Designing an antibody Fv against Sporomusa 8-oxo-dGTP diphosphatase

The target, 8-oxo-dGTP diphosphatase (residues written without a prefix): MKEVVAGLIKKNNKLLITRRTFPPELNGKWEFPGGKIEKNETPQQGLEREIFEELSMRVCAREHFMSVRHQHSRGPINLLFYWAEWVEGDAVLTDHDMFAWVDIHELNQYDLAPADAAVAQSLQIVSE

The starting Fv (heavy chain H: and light chain L:, each numbered sequentially): VH: QVQLQQSRAELARPGASVKMSCKASGYGASKAIIQWVKQRPGQALEWIGYINMAVDYTKNNQKFKDKATLTADKSSSTAYMQLSSLTSDDSAVYYCARKLLVEVYWGQGTTLTVSS VL: DIVLTQSPAILSVTPGDSVSLSCRASQSDDDEFHWYQQRSHESPRLLITYAEYRMSGIPSRFSGNGSGTDFTLNINSVETEDFGMYFCQQDLFRRWTFGGGTKLEIK

Computed backbone of the complex, before any changes:
Amino acid sequence: MKEVVAGLIKKNNKLLITRRTFPPELNGKWEFPGGKIEKNETPQQGLEREIFEELSMRVCAREHFMSVRHQHSRGPINLLFYWAEWVEGDAVLTDHDMFAWVDIHELNQYDLAPADAAVAQSLQIVSE
Amino acid sequence: QVQLQQSRAELARPGASVKMSCKASGYGASKAIIQWVKQRPGQALEWIGYINMAVDYTKNNQKFKDKATLTADKSSSTAYMQLSSLTSDDSAVYYCARKLLVEVYWGQGTTLTVSS
Amino acid sequence: DIVLTQSPAILSVTPGDSVSLSCRASQSDDDEFHWYQQRSHESPRLLITYAEYRMSGIPSRFSGNGSGTDFTLNINSVETEDFGMYFCQQDLFRRWTFGGGTKLEIK
Repeated sequence: MKEVVAGLIKKNNKLLITRRTFPPELNGKWEFPGGKIEKNETPQQGLEREIFEELSMRVCAREHFMSVRHQHSRGPINLLFYWAEWVEGDAVLTDHDMFAWVDIHELNQYDLAPADAAVAQSLQIVSE
Repeated sequence: QVQLQQSRAELARPGASVKMSCKASGYGASKAIIQWVKQRPGQALEWIGYINMAVDYTKNNQKFKDKATLTADKSSSTAYMQLSSLTSDDSAVYYCARKLLVEVYWGQGTTLTVSS
Repeated sequence: DIVLTQSPAILSVTPGDSVSLSCRASQSDDDEFHWYQQRSHESPRLLITYAEYRMSGIPSRFSGNGSGTDFTLNINSVETEDFGMYFCQQDLFRRWTFGGGTKLEIK
């Protein structure tokens, strides 16, 4: 099973989401940014590296929040969601066509990918 | 328009160094990730490395760690590759490339000829 | 290190023939696998991304399939403009690996 790490990246009480253009079934869906973990990386190291390489931002990864198993067209994946704090840099898009800093209470206004929507729902429950 | 324009052909002697350029234009050009690729005549493509111009970060193929040095000038949106201690094995076409979303944009290539 | 092994090295065909080009990866990563065309004296052109997704503007006679370590590029009814080199490529954490290539040439 593939493991992908994603960041609940916090800056000024807002979370970063990015909009996908690929694969076609996820085109226009919003997600918490992340990527695949390299061998011999912790999930936190992978998240920090991926955010740096994908968005040219430095973040500090924190605790695990939750994991979601998701059926993808090319097989199941395990999505590991970690808290992270923004350290520096503005997002620079390479693999996504849009980004937004969003209040937790406003996440439901975005067309989130299924796994990310489940995470957003859990975030709202925990913040109550 | 996303485009990559590479510097003109180079002729060099063994033992010399050359520095070639790849100027990016279009969306996000000053913050691009630029890949470098080598192709000897009739041969496969070989990955050299990349530079992330946004944060001046490089990653090199181990094979080229002592051969190629990747730098950038963010203000001109230009990536550079310096090849040192040239030999005839360095005679090749060198491409730069940029992935943006699912698209990959290629420069036109810079031909390097190393001869005595 | 990842190695991509392409076969055959040369395919000699007549326009109208259908062909399949093979690429085998030494390590599995089926979501990051791509196919390129390179005509003589030109820069590479991305044909197929993520093993099976045809890029915009690429004719429907090109298709890709495969997973794990075994990948195939199919060209149905080769046209004269299709002759040239074909490379498979793996993109792993922005590190690129290319196969040795298959030359598609006129018989």

All structures here are computer models, and every effect on binding is predicted from them rather than measured.

1. Problem: Would L:Y53D+L:F93Y likely compromise the binder's hold on the target? Solution: Yes, severely, by prediction. In the starting design, L:Y53 in CDR-L2 lies against F22, P23 and P24, while L:F93 in CDR-L3 rests on K36, E38 and R49. The mutant cannot be placed reliably. Aspartate plausibly suits that nonpolar patch poorly, but the added hydroxyl at L:93 could also be responsible.

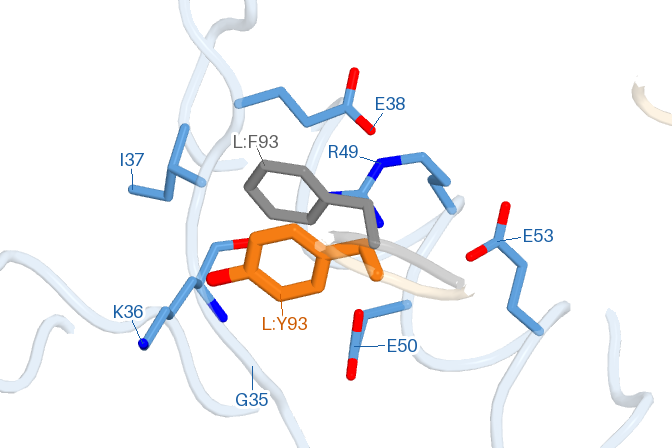
L:F93Y, laid onto the earlier pose near K36, E38, R49 and E50, with the old side chain gray, the new one orange and target residues blue. Here and below, any dashes link polar atoms that lie close in one sampled model; the discussion ignores those that don't recur across predictions.

2. Problem: Which direction does predicted affinity move with L:F93H? Solution: Upward. Histidine gives up phenylalanine's packing on K36 and R49, keeps that on E38 and adds a hydrogen bond to E50. A compact polar ring seems to fit these charged surroundings better. This mutant becomes the incumbent, the best design so far.

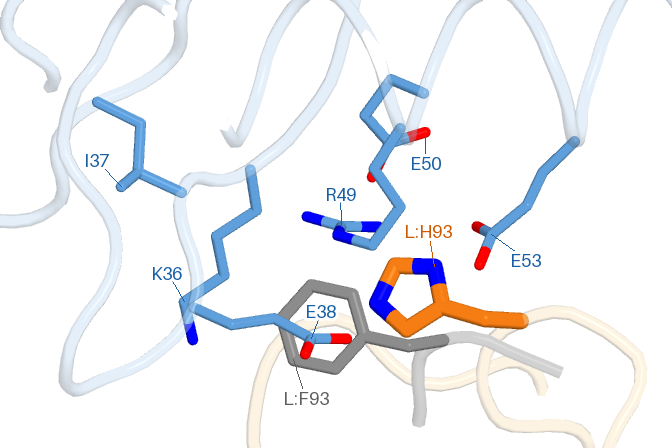
L:F93H beside K36, E38, R49 and E50.

3. Problem: Hypothetically, would H:L101M+L:R94F make binding worse or better? Solution: Much worse, the model predicts. H:L101 in CDR-H3 makes a backbone-to-backbone hydrogen bond with T94 and packs along D95, H96 and D97. L:R94 in CDR-L3 hydrogen-bonds to T94 and forms a salt bridge with D95. No dependable pose emerges. Phenylalanine cannot supply arginine's polar contacts, although the replacements cannot be judged separately.

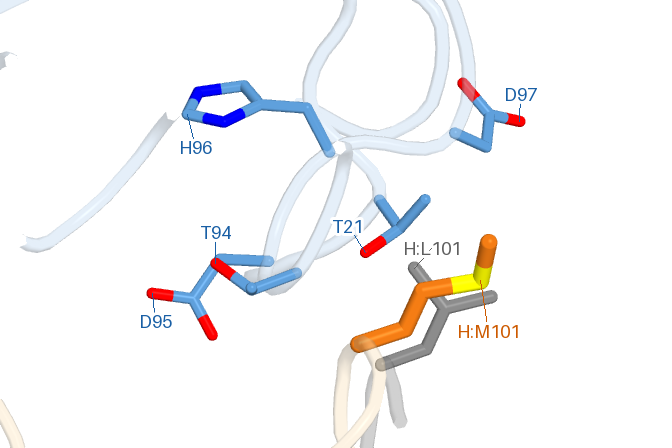
H:L101M beside T94, D95, H96 and D97.

4. Problem: Is L:H93Y+L:R94S expected to be a better binder than the incumbent? Solution: No, a far poorer one, with no clear position on the target. Tyrosine is bulkier than the histidine that meets E38 and E50, and serine is too short and uncharged to reproduce arginine's salt bridge with D95. Either could explain the loss.

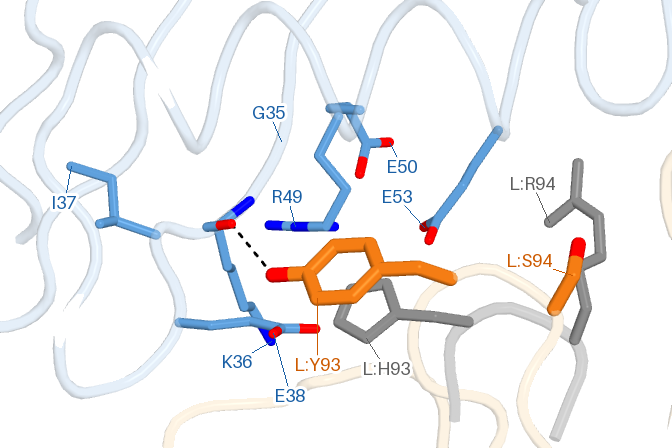
L:H93Y+L:R94S near E38, R49, E50 and E53.

5. Problem: What is H:Y57F+L:Y53I likely to do to binding? Solution: Likely diminish it greatly. In the incumbent, H:Y57 in CDR-H2 leans on the helical residue F52, and L:Y53 covers F22 and P24. The mutant's pose is uncertain. H:57 loses only a hydroxyl, whereas L:53 trades a flat ring for a branched chain, making it the likelier, though unproven, cause.

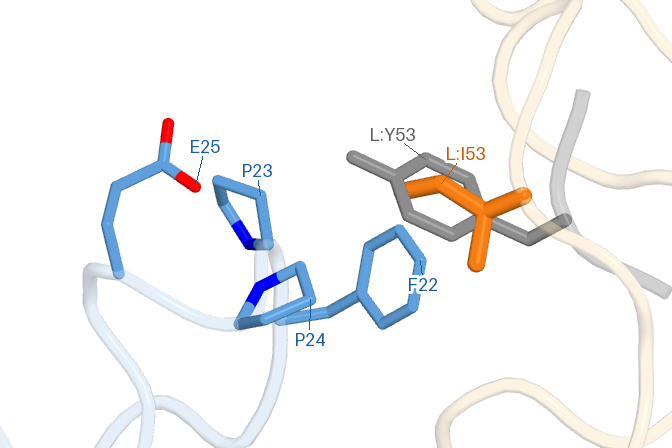
L:Y53I beside F22, P23 and P24.

6. Problem: Would H:K31R+L:Y50P likely weaken the binder's grip? Solution: Yes, probably by a lot. H:K31 in CDR-H1 packs against V92, and L:Y50 in CDR-L2 against F22, but the mutant has no trustworthy pose. Arginine keeps lysine's charge, while proline removes an aromatic ring and constrains the backbone. Proline is the more suspicious replacement, but it is not tested alone.

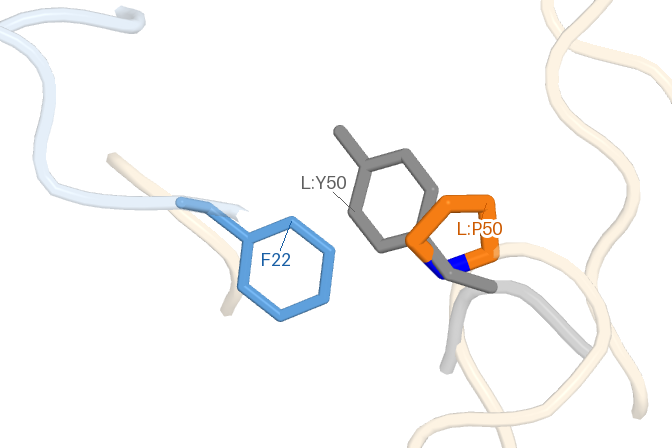
L:Y50P beside F22.

7. Problem: Which way does computed affinity shift with H:G28N+L:A51V? Solution: Upward. Neither original residue touches the target consistently. H:N28 in CDR-H1 now just grazes V92, and L:V51 in CDR-L2 still makes no lasting contact. The contacts do not explain the gain. Both replacements enter the incumbent.

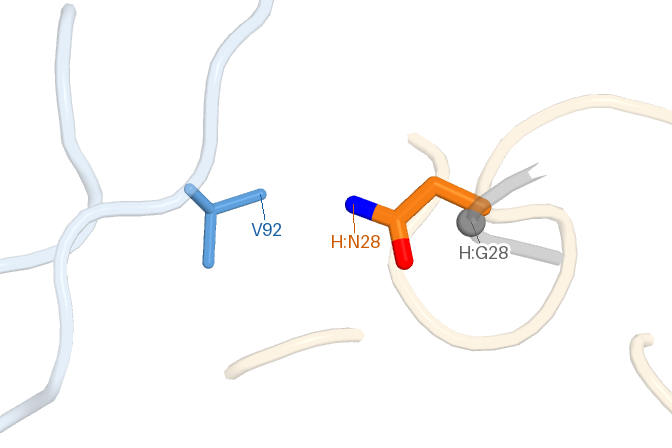
H:G28N near V92.

8. Problem: In the model, would H:I33T+L:E32D make binding worse or better? Solution: Better. H:I33 in CDR-H1 only brushes E53 and T94, and threonine loses even that. In CDR-L1, L:E32 reaches K36 in the starting design but no longer does so steadily in the incumbent. L:D32 restores that salt bridge, perhaps because the shorter side chain holds its charge in place. The credit cannot be divided, and both replacements are carried forward.

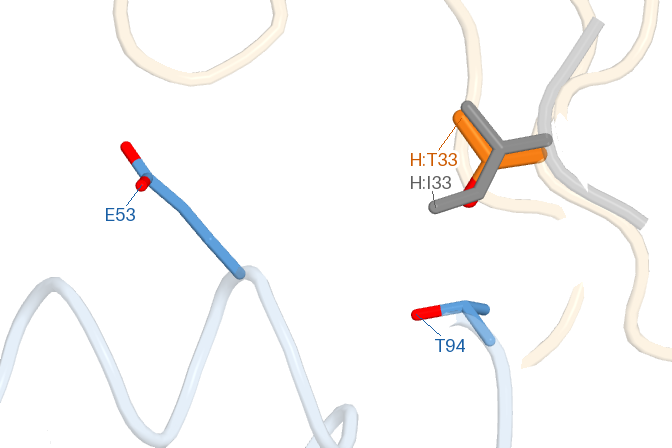
H:I33T near E53 and T94.

9. Problem: Is H:V55L+L:H93K predicted to outperform the incumbent? Solution: No, it is predicted to bind far more poorly. H:L55 in CDR-H2 keeps valine's contact with F52 and also reaches S56, and H:Y27 newly touches the target's L93. However, L:H93 by now hydrogen-bonds to E38, R49 and E50, whereas lysine engages only E50, through packing and a salt bridge. The bridge from L:D32 to K36 also disappears. Extra positive charge may sit badly near K36 and R49, though leucine could contribute to the loss.

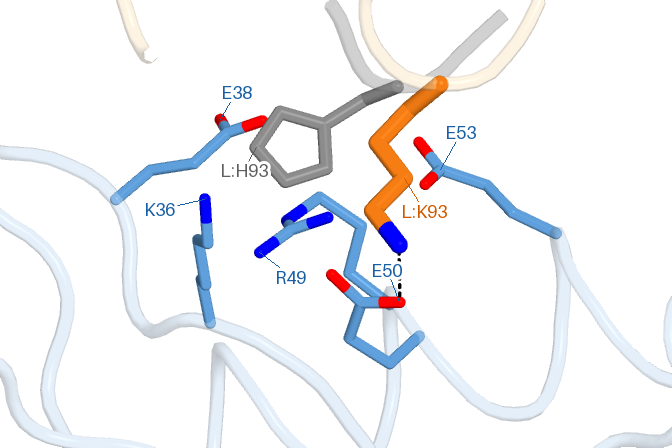
L:H93K among K36, E38, R49 and E50.

10. Problem: What is L:Y53L likely to do to binding? Solution: Likely reduce it sharply. Tyrosine packs on F22 and P24, and with leucine the model finds no convincing pose. This lone replacement suggests that being hydrophobic is not enough here. A broad aromatic face seems to matter, which also fits the mutants containing aspartate or isoleucine at this position.

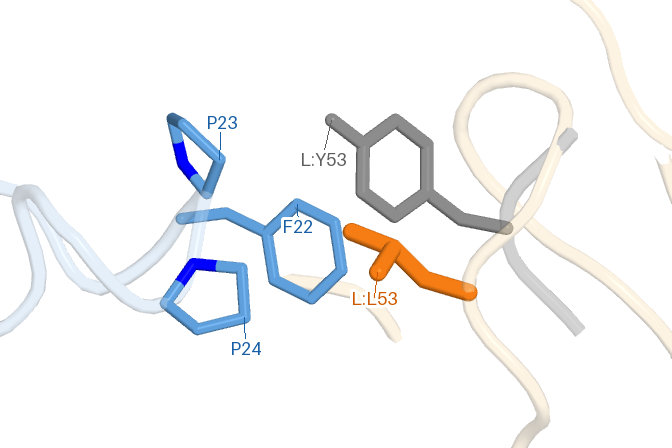
L:Y53L beside F22, P23 and P24.

11. Problem: Would H:Y57V+L:D31G likely compromise the hold on the target? Solution: Yes, it would probably loosen. Valine still touches F52, as tyrosine does. In CDR-L1, glycine loses the salt bridges of L:D31 to K36 and R74, along with its packing on R74. Neighbouring L:D30 also exchanges its salt bridge with K36 for packing and a backbone hydrogen bond. The lost charge pairing is the most plausible cause.

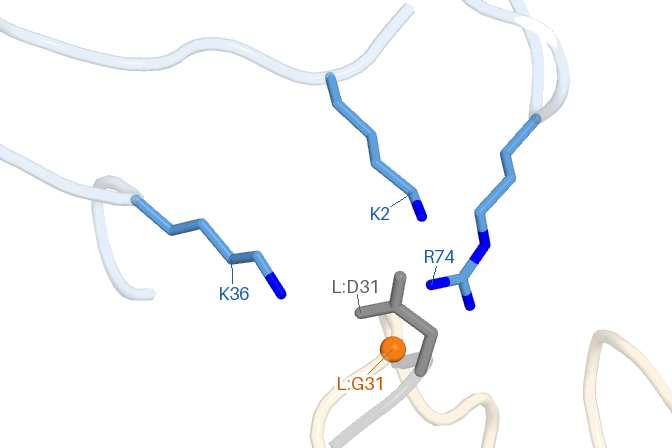
L:D31G near K36 and R74.

12. Problem: Which direction does modelled affinity take with H:L101Q? Solution: Downward. Glutamine preserves the backbone hydrogen bond to T94 and the contact with D95, and picks up T21, but lets go of H96 and D97. Leucine's nonpolar, branched shape apparently fits this stretch better, so the backbone bond seems to be only part of its value.

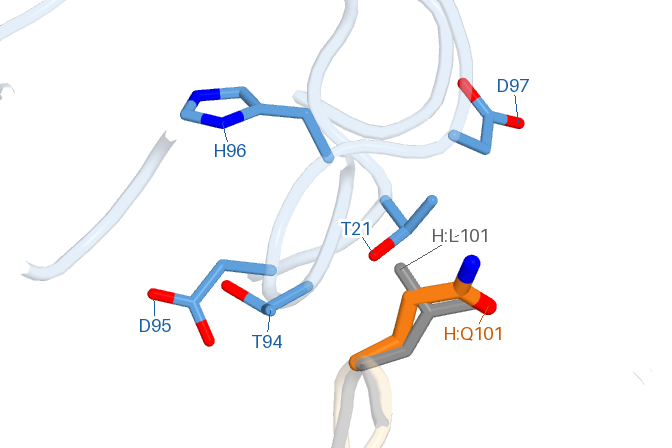
H:L101Q beside T21, T94, D95, H96 and D97.

13. Problem: Hypothetically, would H:K99Y make binding worse or better? Solution: Worse, by prediction. H:K99 in CDR-H3 hardly reaches D95, whereas tyrosine packs against it and hydrogen-bonds to it. L:H93 also gains packing and a hydrogen bond with E53. These gains do not account for the outcome. Losing a positive charge near acidic D95 is one possible reason.

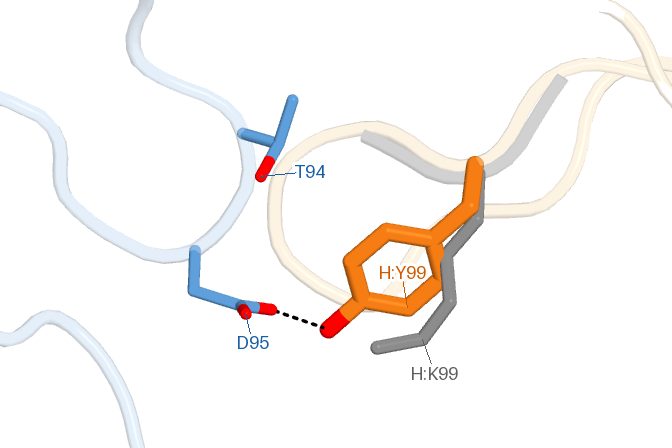
H:K99Y near T94 and D95.

14. Problem: Is H:N28D+H:Y57D expected to bind better than the incumbent? Solution: No, they are predicted to be about on par. H:D28 skims V92 as asparagine does, and H:D57 still contacts F52. Unless the effects cancel, H:57 does not need a ring, which points further toward the light-chain replacements in mutants 5 and 11. The incumbent stays.

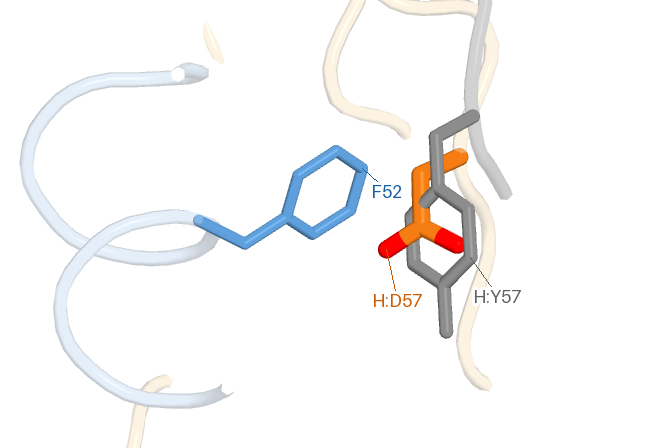
H:Y57D beside F52.

The best design overall is mutant 8, which carries H:G28N+H:I33T+L:E32D+L:A51V+L:F93H and is predicted to bind far better than the starting Fv.

Its sequence: VH: QVQLQQSRAELARPGASVKMSCKASGYNASKATIQWVKQRPGQALEWIGYINMAVDYTKNNQKFKDKATLTADKSSSTAYMQLSSLTSDDSAVYYCARKLLVEVYWGQGTTLTVSS VL: DIVLTQSPAILSVTPGDSVSLSCRASQSDDDDFHWYQQRSHESPRLLITYVEYRMSGIPSRFSGNGSGTDFTLNINSVETEDFGMYFCQQDLHRRWTFGGGTKLEIK

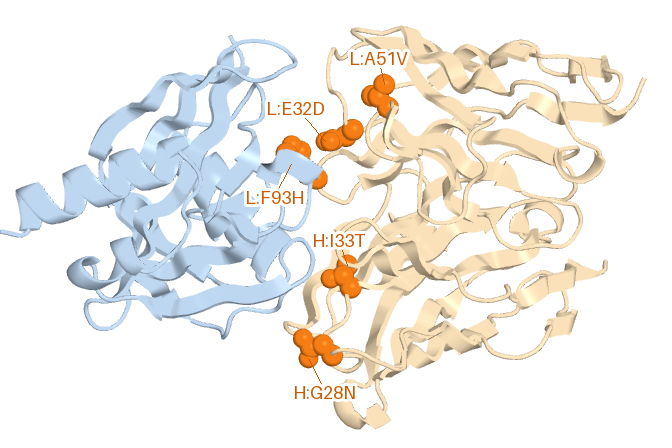
The final complex, with the target pale blue, the binder pale orange and side chains that differ from the start as orange spheres.

The predictions favor a binder that covers the target's F22 and P24 with aromatic surface. Tyrosine at L:53 has the clearest support, with L:T49, L:Y50 and H:V102 also packing on F22. Along T94 to D97, they favor leucine at H:101, combining a backbone hydrogen bond with side-chain packing.

In the charged regions, the favored design places aspartates at L:30, L:31 and L:32 against K36, with L:D31 also reaching R74. Histidine at L:93 hydrogen-bonds to E38, R49 and E50, while arginines at L:94 and L:95 pair with D95 and E38, respectively. H:V55 and H:Y57 cover F52, though H:57 appears tolerant of change.

The predictions argue most directly against leucine at L:53, glutamine at H:101 and tyrosine at H:99. On evidence from paired replacements only, they also discourage proline at L:50, tyrosine or lysine at L:93, and removing the charge at L:31 or L:94.